# A helical minibinder against an ArsR-type helix-turn-helix protein

The target was an HTH ArsR-type domain-containing protein from unclassified Bdellovibrionales, possibly represented here by just one domain.

Target sequence: MVTNKNKYNCCSESSSDDIAAVRAADAELATLAKALGHPVRVHILRVLSQKQSCICGEIVEHVDGLAQSTVSQHLKILKEAGLIRGEIEGTSVCYCINLNGLKRLRVLISNV

The 64-residue starting binder: NDLIDATIEFAEGITAAIRAIINNANGDDDDDDLDALSDEDFLRRIRPAIRRAARRLLRVDDDD

The predicted pose of the binder on its target:
Amino acid sequence: MVTNKNKYNCCSESSSDDIAAVRAADAELATLAKALGHPVRVHILRVLSQKQSCICGEIVEHVDGLAQSTVSQHLKILKEAGLIRGEIEGTSVCYCINLNGLKRLRVLISNV
Amino acid sequence: NDLIDATIEFAEGITAAIRAIINNANGDDDDDDLDALSDEDFLRRIRPAIRRAARRLLRVDDDD
Repeated sequence: MVTNKNKYNCCSESSSDDIAAVRAADAELATLAKALGHPVRVHILRVLSQKQSCICGEIVEHVDGLAQSTVSQHLKILKEAGLIRGEIEGTSVCYCINLNGLKRLRVLISNV
Repeated sequence: NDLIDATIEFAEGITAAIRAIINNANGDDDDDDLDALSDEDFLRRIRPAIRRAARRLLRVDDDD
């Protein structure tokens, strides 16, 4: 009695869905890496970390040697990447480290 | 707060590689040259720095 299984090519049919997921993850990782890859933005994150993860009011007062417009540009880049969040609290804006963005980064680099 | 510290160390570890890409593109703080690269090309250029810098961040697995 012949009982051979002829299923010898069961690998790898999900190529198009896998490619789209890899491209989406690559886009997320590229955005995060570009946002992190500037010494001023790294310094802003370090200052936020030292101030209980949030600063309300003008961050320029905590980062010497930078114009306010330059700090605002860096904050926008960090916020759009999801690394910080901006919230209005009364008449001030508070910028806080976004832990969800940091967790997402960790997941993405674990697949590299 | 281990996650935050590890992420900052990761960012410090990749910054030199990313700034080198910008300097080769002749723009001083011009992020337009980074946007001209596809995500695949950008990641290919910085992948060694990412892998090197990620070692501590990947070890923060119990505290997240």

The site was mostly helical, running from target Asp26 to Ser49 through a short loop at Gly37 and His38, and from Ile97 to Val112. The binder covered it with two helices joined by an acidic loop. All structures and binding effects were model predictions, and experiments might show otherwise. Each mutant was compared with the template, the best design up to that point.

Mutant 1. With phenylalanine 42 to glutamine installed, the binder was predicted to prove inferior. In the second helix, the ring had lain against target Ala30, Ala33 and Lys34. Glutamine hydrogen-bonded to Lys34 but left both alanines, and one polar bond probably could not repay the lost nonpolar cover.

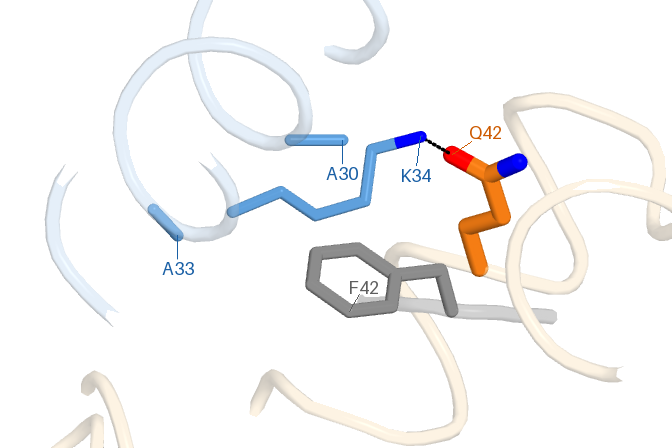
Phenylalanine 42 to glutamine near target Ala30, Ala33 and Lys34, with the old side chain gray, the new one orange and target residues blue. Here and below, any dashes link polar atoms that lie close in one sampled model; the text counts only contacts that most of the models share.

Mutant 2. The short version for leucine 3 to phenylalanine plus threonine 15 to isoleucine: likely no change in predicted binding. Both lay in the first helix. Phe3 added target Leu99 and Arg106 to its existing partners, Leu102 and Lys103, while Ile15 kept Gly37 and Pro39 and traded His38 for Val42. The wider contact brought no net benefit.

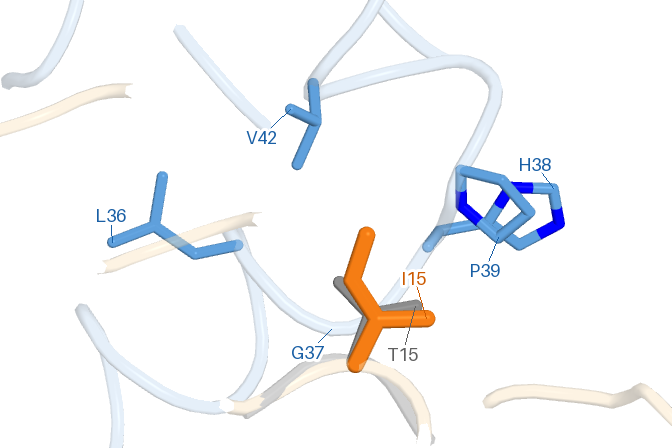
Threonine 15 to isoleucine beside target Gly37, His38, Pro39 and Val42.

Mutant 3. With isoleucine 18 to histidine and alanine 54 to leucine introduced, predicted affinity fell. Ile18, in the first helix, had touched target Ala33 and Gly37, whereas histidine found no lasting partner. In the second helix, position 54 shifted from target Ile109 to Ser110. Either larger side chain may have fitted poorly.

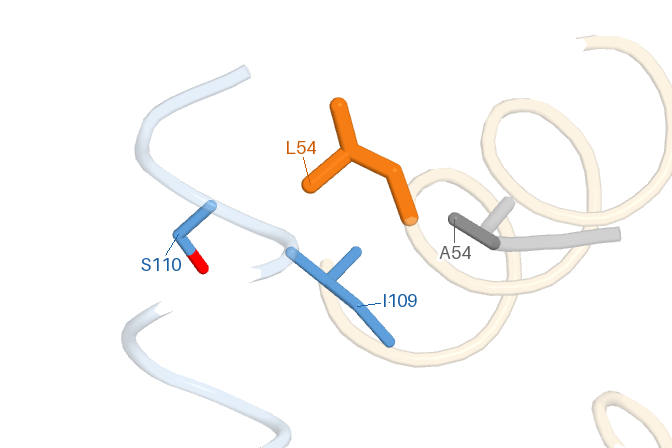
Alanine 54 to leucine near target Ile109 and Ser110.

Mutant 4. Carrying aspartate 61 to glutamate, the binder was predicted to be equivalent. This tail residue had only grazed target Arg106, and the longer acid made no stable contact, so little seemed at stake.

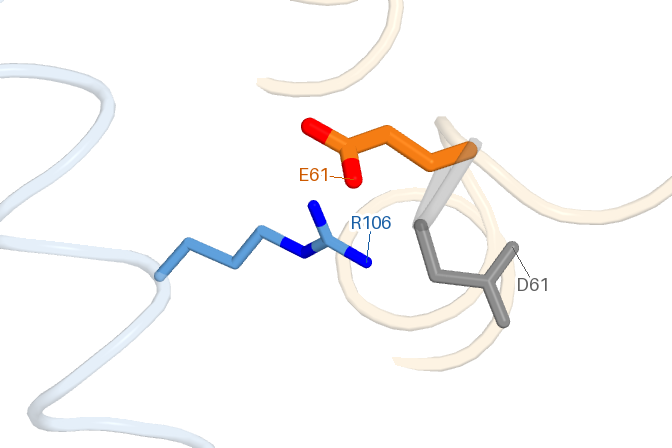
Aspartate 61 to glutamate near target Arg106.

Mutant 5. The short version for aspartate 64 to tyrosine: predicted binding likely unchanged. Neither side chain engaged the target from the end of the binder's tail.

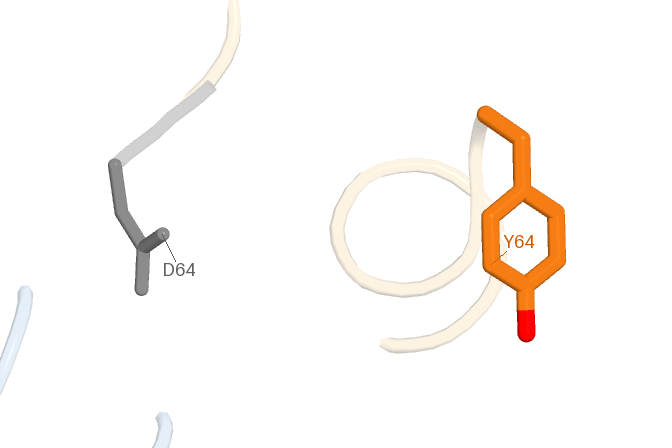
Aspartate 64 to tyrosine, with the old binder overlaid on the new pose and no target residue close enough to draw.

Mutant 6. With isoleucine 8 to methionine and glutamate 40 to lysine introduced, computed affinity held steady. In the first helix, flexible Met8 preserved the contacts with target Leu45 and Arg46 and also reached Val42. The charge reversal in the second helix produced only a glancing approach to target Asp26.

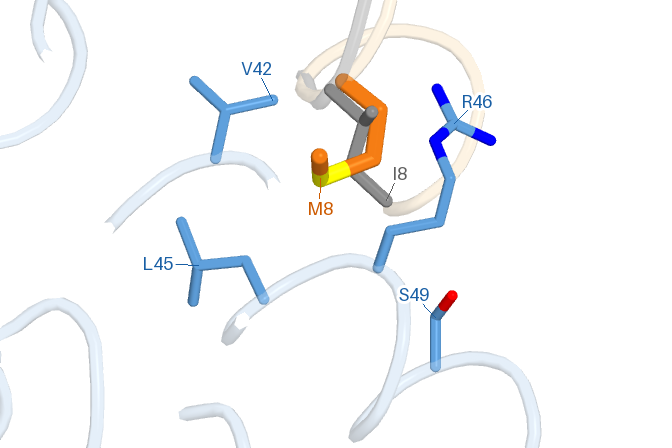
Isoleucine 8 to methionine among target Val42, Leu45, Arg46 and Ser49.

Mutant 7. With threonine 15 to histidine installed, the model gave an equivalent binder. Like isoleucine before it, histidine retained target Gly37 and Pro39 and exchanged His38 for Val42. The position appeared to accept quite different chemistries.

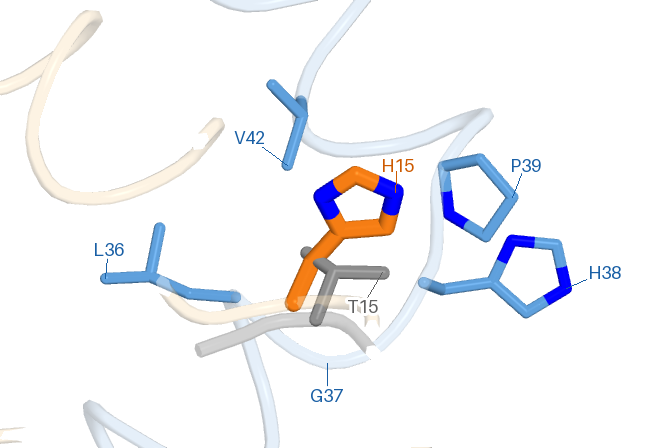
Threonine 15 to histidine beside target Gly37, His38, Pro39 and Val42.

Mutant 8. The short version for aspartate 5 to serine with isoleucine 46 to methionine: no change expected in binding. The original residues, one in each helix, had merely brushed target Ser49 and Ala33, respectively. Neither replacement held a contact, which suggested that both positions were peripheral.

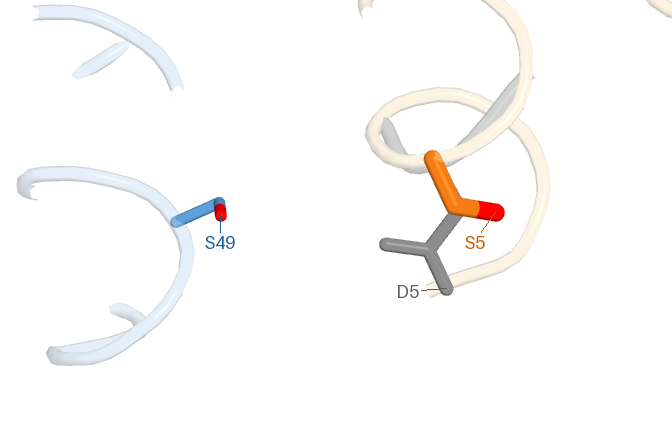
Aspartate 5 to serine near target Ser49.

Mutant 9. With leucine 43 to alanine introduced, modelled affinity dropped. From the second helix, leucine had spanned target Asp26, Leu29 and Ala30, but alanine reached only Asp26. A new salt bridge from binder Arg47 to Asp26 apparently did not make up for the missing hydrophobic bulk.

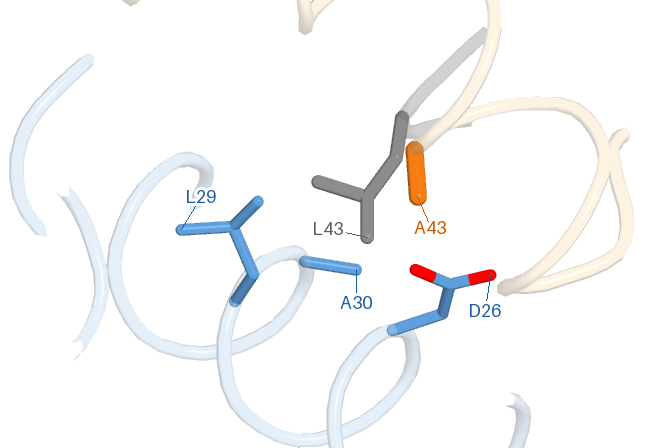
Leucine 43 to alanine facing target Asp26, Leu29 and Ala30.

Mutant 10. With leucine 37 to isoleucine and aspartate 64 to glutamine installed, the binder was predicted to prove superior. Loop residue 37 skimmed target Lys34 before and after, and residue 64 remained unengaged, so their own contacts did not explain the gain. Elsewhere, binder Asp31 formed a salt bridge with target Arg41, while binder Thr7 and Ile50 met target Leu36 and Ile109, respectively. The effect may have been indirect, and neither swap could be credited alone. Both passed into the new template.

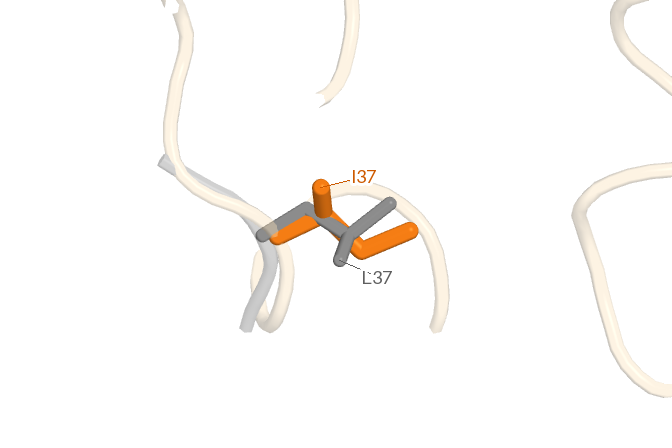
Leucine 37 to isoleucine, with no target residue close enough to draw.

Mutant 11. The short version for isoleucine 4 to methionine plus aspartate 61 to asparagine: predicted binding about the same. Met4, in the first helix, occupied the same greasy patch of target Ile97, Leu99 and Leu102, as might be expected of a similar hydrophobic residue. Asn61 gave up only the faint contact with target Arg106.

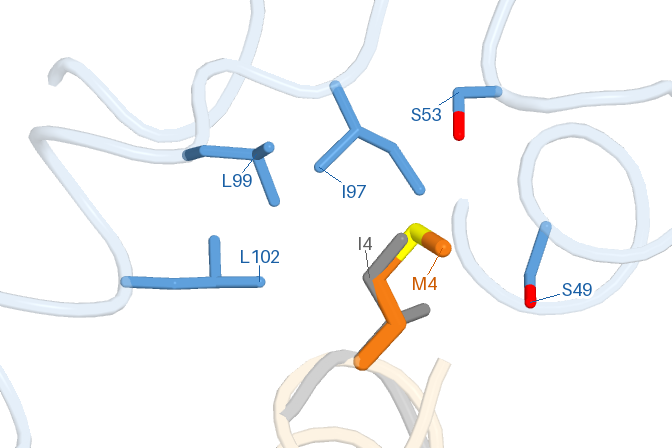
Isoleucine 4 to methionine against target Ile97, Leu99 and Leu102.

Mutant 12. With isoleucine 18 to serine introduced, predicted affinity rose. Serine let go of target Ala33 but stayed against Gly37 and hydrogen-bonded to its backbone, as binder Arg19 ceased to do so. Glycine leaves its backbone accessible, which plausibly suited a small hydroxyl-bearing neighbor. In the binder's loop, Asp32 settled against target His38 and took over the Arg41 salt bridge from Asp31. This mutant became the template.

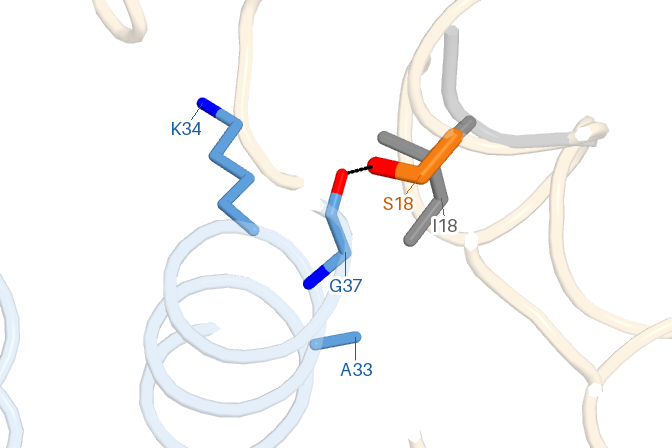
Isoleucine 18 to serine near target Ala33, Lys34 and Gly37.

Mutant 13. Bearing leucine 34 to tyrosine and serine 38 to aspartate, both in its loop, the binder was predicted to be inferior. Leu34 had rested against target Lys34 and Ile77 and made a backbone hydrogen bond to the lysine. Tyrosine kept none of this, Asp38 lost serine's marginal contact with that lysine, and the bridge from binder Asp32 to target Arg41 disappeared. This pair alone could not show which swap was responsible.

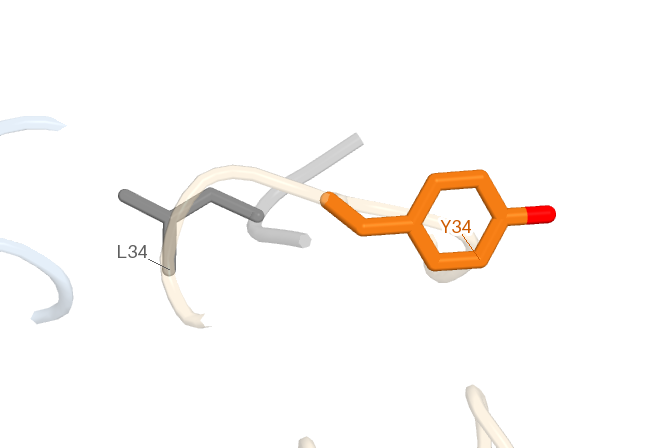
Leucine 34 to tyrosine, with the old binder overlaid on the new pose and no target residue within drawing range.

Mutant 14. The short version for leucine 34 to tyrosine with aspartate 41 to glutamate: likely worse binding, by prediction. Tyr34 again lost hold of target Lys34 and Ile77. Binder position 41, in the second helix, stayed clear of the target with either acid, so suspicion fell on the tyrosine.

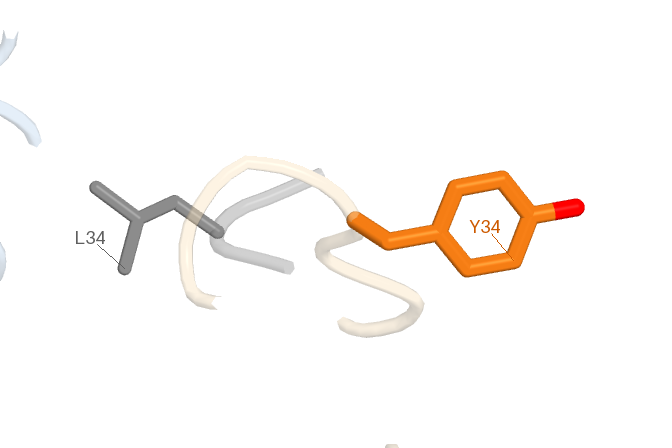
Leucine 34 to tyrosine in this double mutant, with the old binder overlaid and no target residue near enough to show.

Mutant 15. With leucine 34 to tyrosine introduced alone, computed affinity fell. The same contacts vanished, even though binder Asp35 gained a salt bridge to target Lys34. This swap was therefore sufficient for a loss, perhaps because the long, rigid ring could not sit where leucine had anchored the loop.

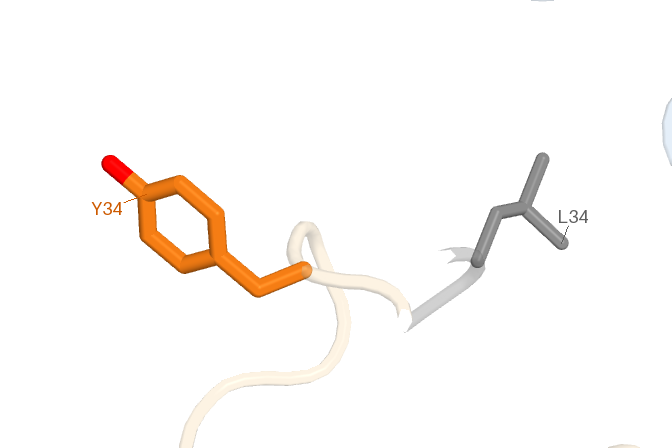
The lone leucine 34 to tyrosine swap, with the old binder overlaid and no target residue close enough to draw.

Mutant 16. With serine 18 to tyrosine and isoleucine 50 to tyrosine installed, the binder was predicted to prove far inferior. Tyr18 lost the hydrogen bond to target Gly37 and scarcely reached that residue. In the second helix, Ile50 had bridged target Leu29, Ile109 and Val112, but tyrosine retained only Val112. Binder Asp32 also parted from target His38 and Arg41. Both rings may have been too bulky, though their effects were not separated.

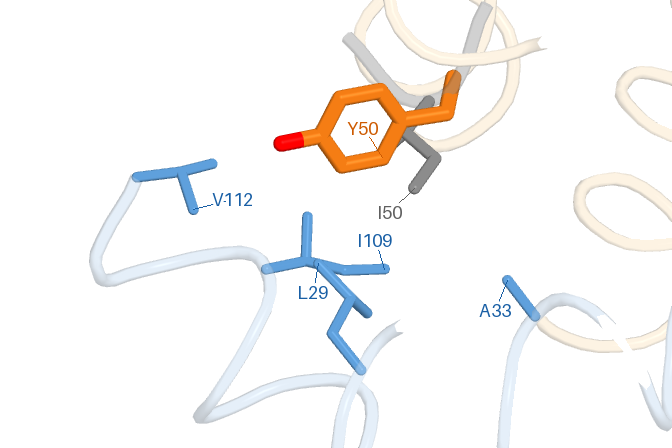
Isoleucine 50 to tyrosine near target Leu29, Ala33, Ile109 and Val112.

The best design overall was mutant 12, which carried isoleucine 18 to serine, leucine 37 to isoleucine and aspartate 64 to glutamine. It was predicted to bind better than the starting design, and its interface was modelled with confidence.

Final sequence: NDLIDATIEFAEGITAASRAIINNANGDDDDDDLDAISDEDFLRRIRPAIRRAARRLLRVDDDQ

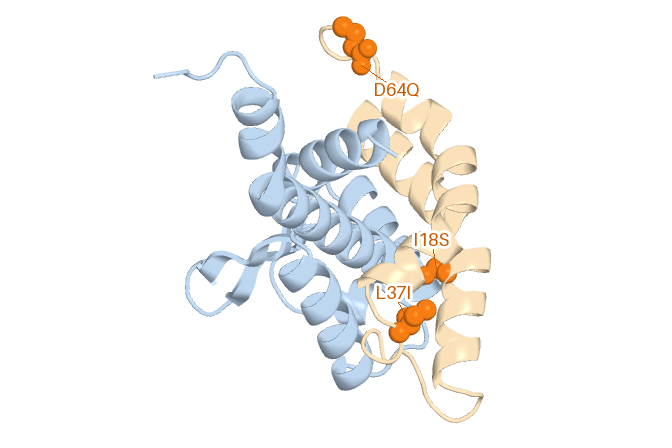
The final complex, with the target pale blue, the binder pale orange and side chains that differ from the start as orange spheres.

The predictions favored a largely hydrophobic interface with a few well-placed polar groups. On the binder, they favored aromatic Phe42 over target Ala30 and Ala33, a full-sized aliphatic Leu43 against target Leu29, and Leu34 holding the loop to target Lys34 and Ile77. Small, polar Ser18 suited the backbone of target Gly37. Binder positions 3, 4 and 8 accommodated other hydrophobic residues, while position 15 and the tail were permissive. The final model also placed binder Phe10 and Ile50 against target Ile109, and paired binder Glu12, Asp32 and Asp39 with target Arg46, Arg41 and Lys34, respectively, although none of these was tested alone. The predictions argued against glutamine at binder position 42, alanine at 43 and tyrosine at 34 and, less certainly because those swaps came in pairs, against rings at 18 and 50 or added bulk at 54.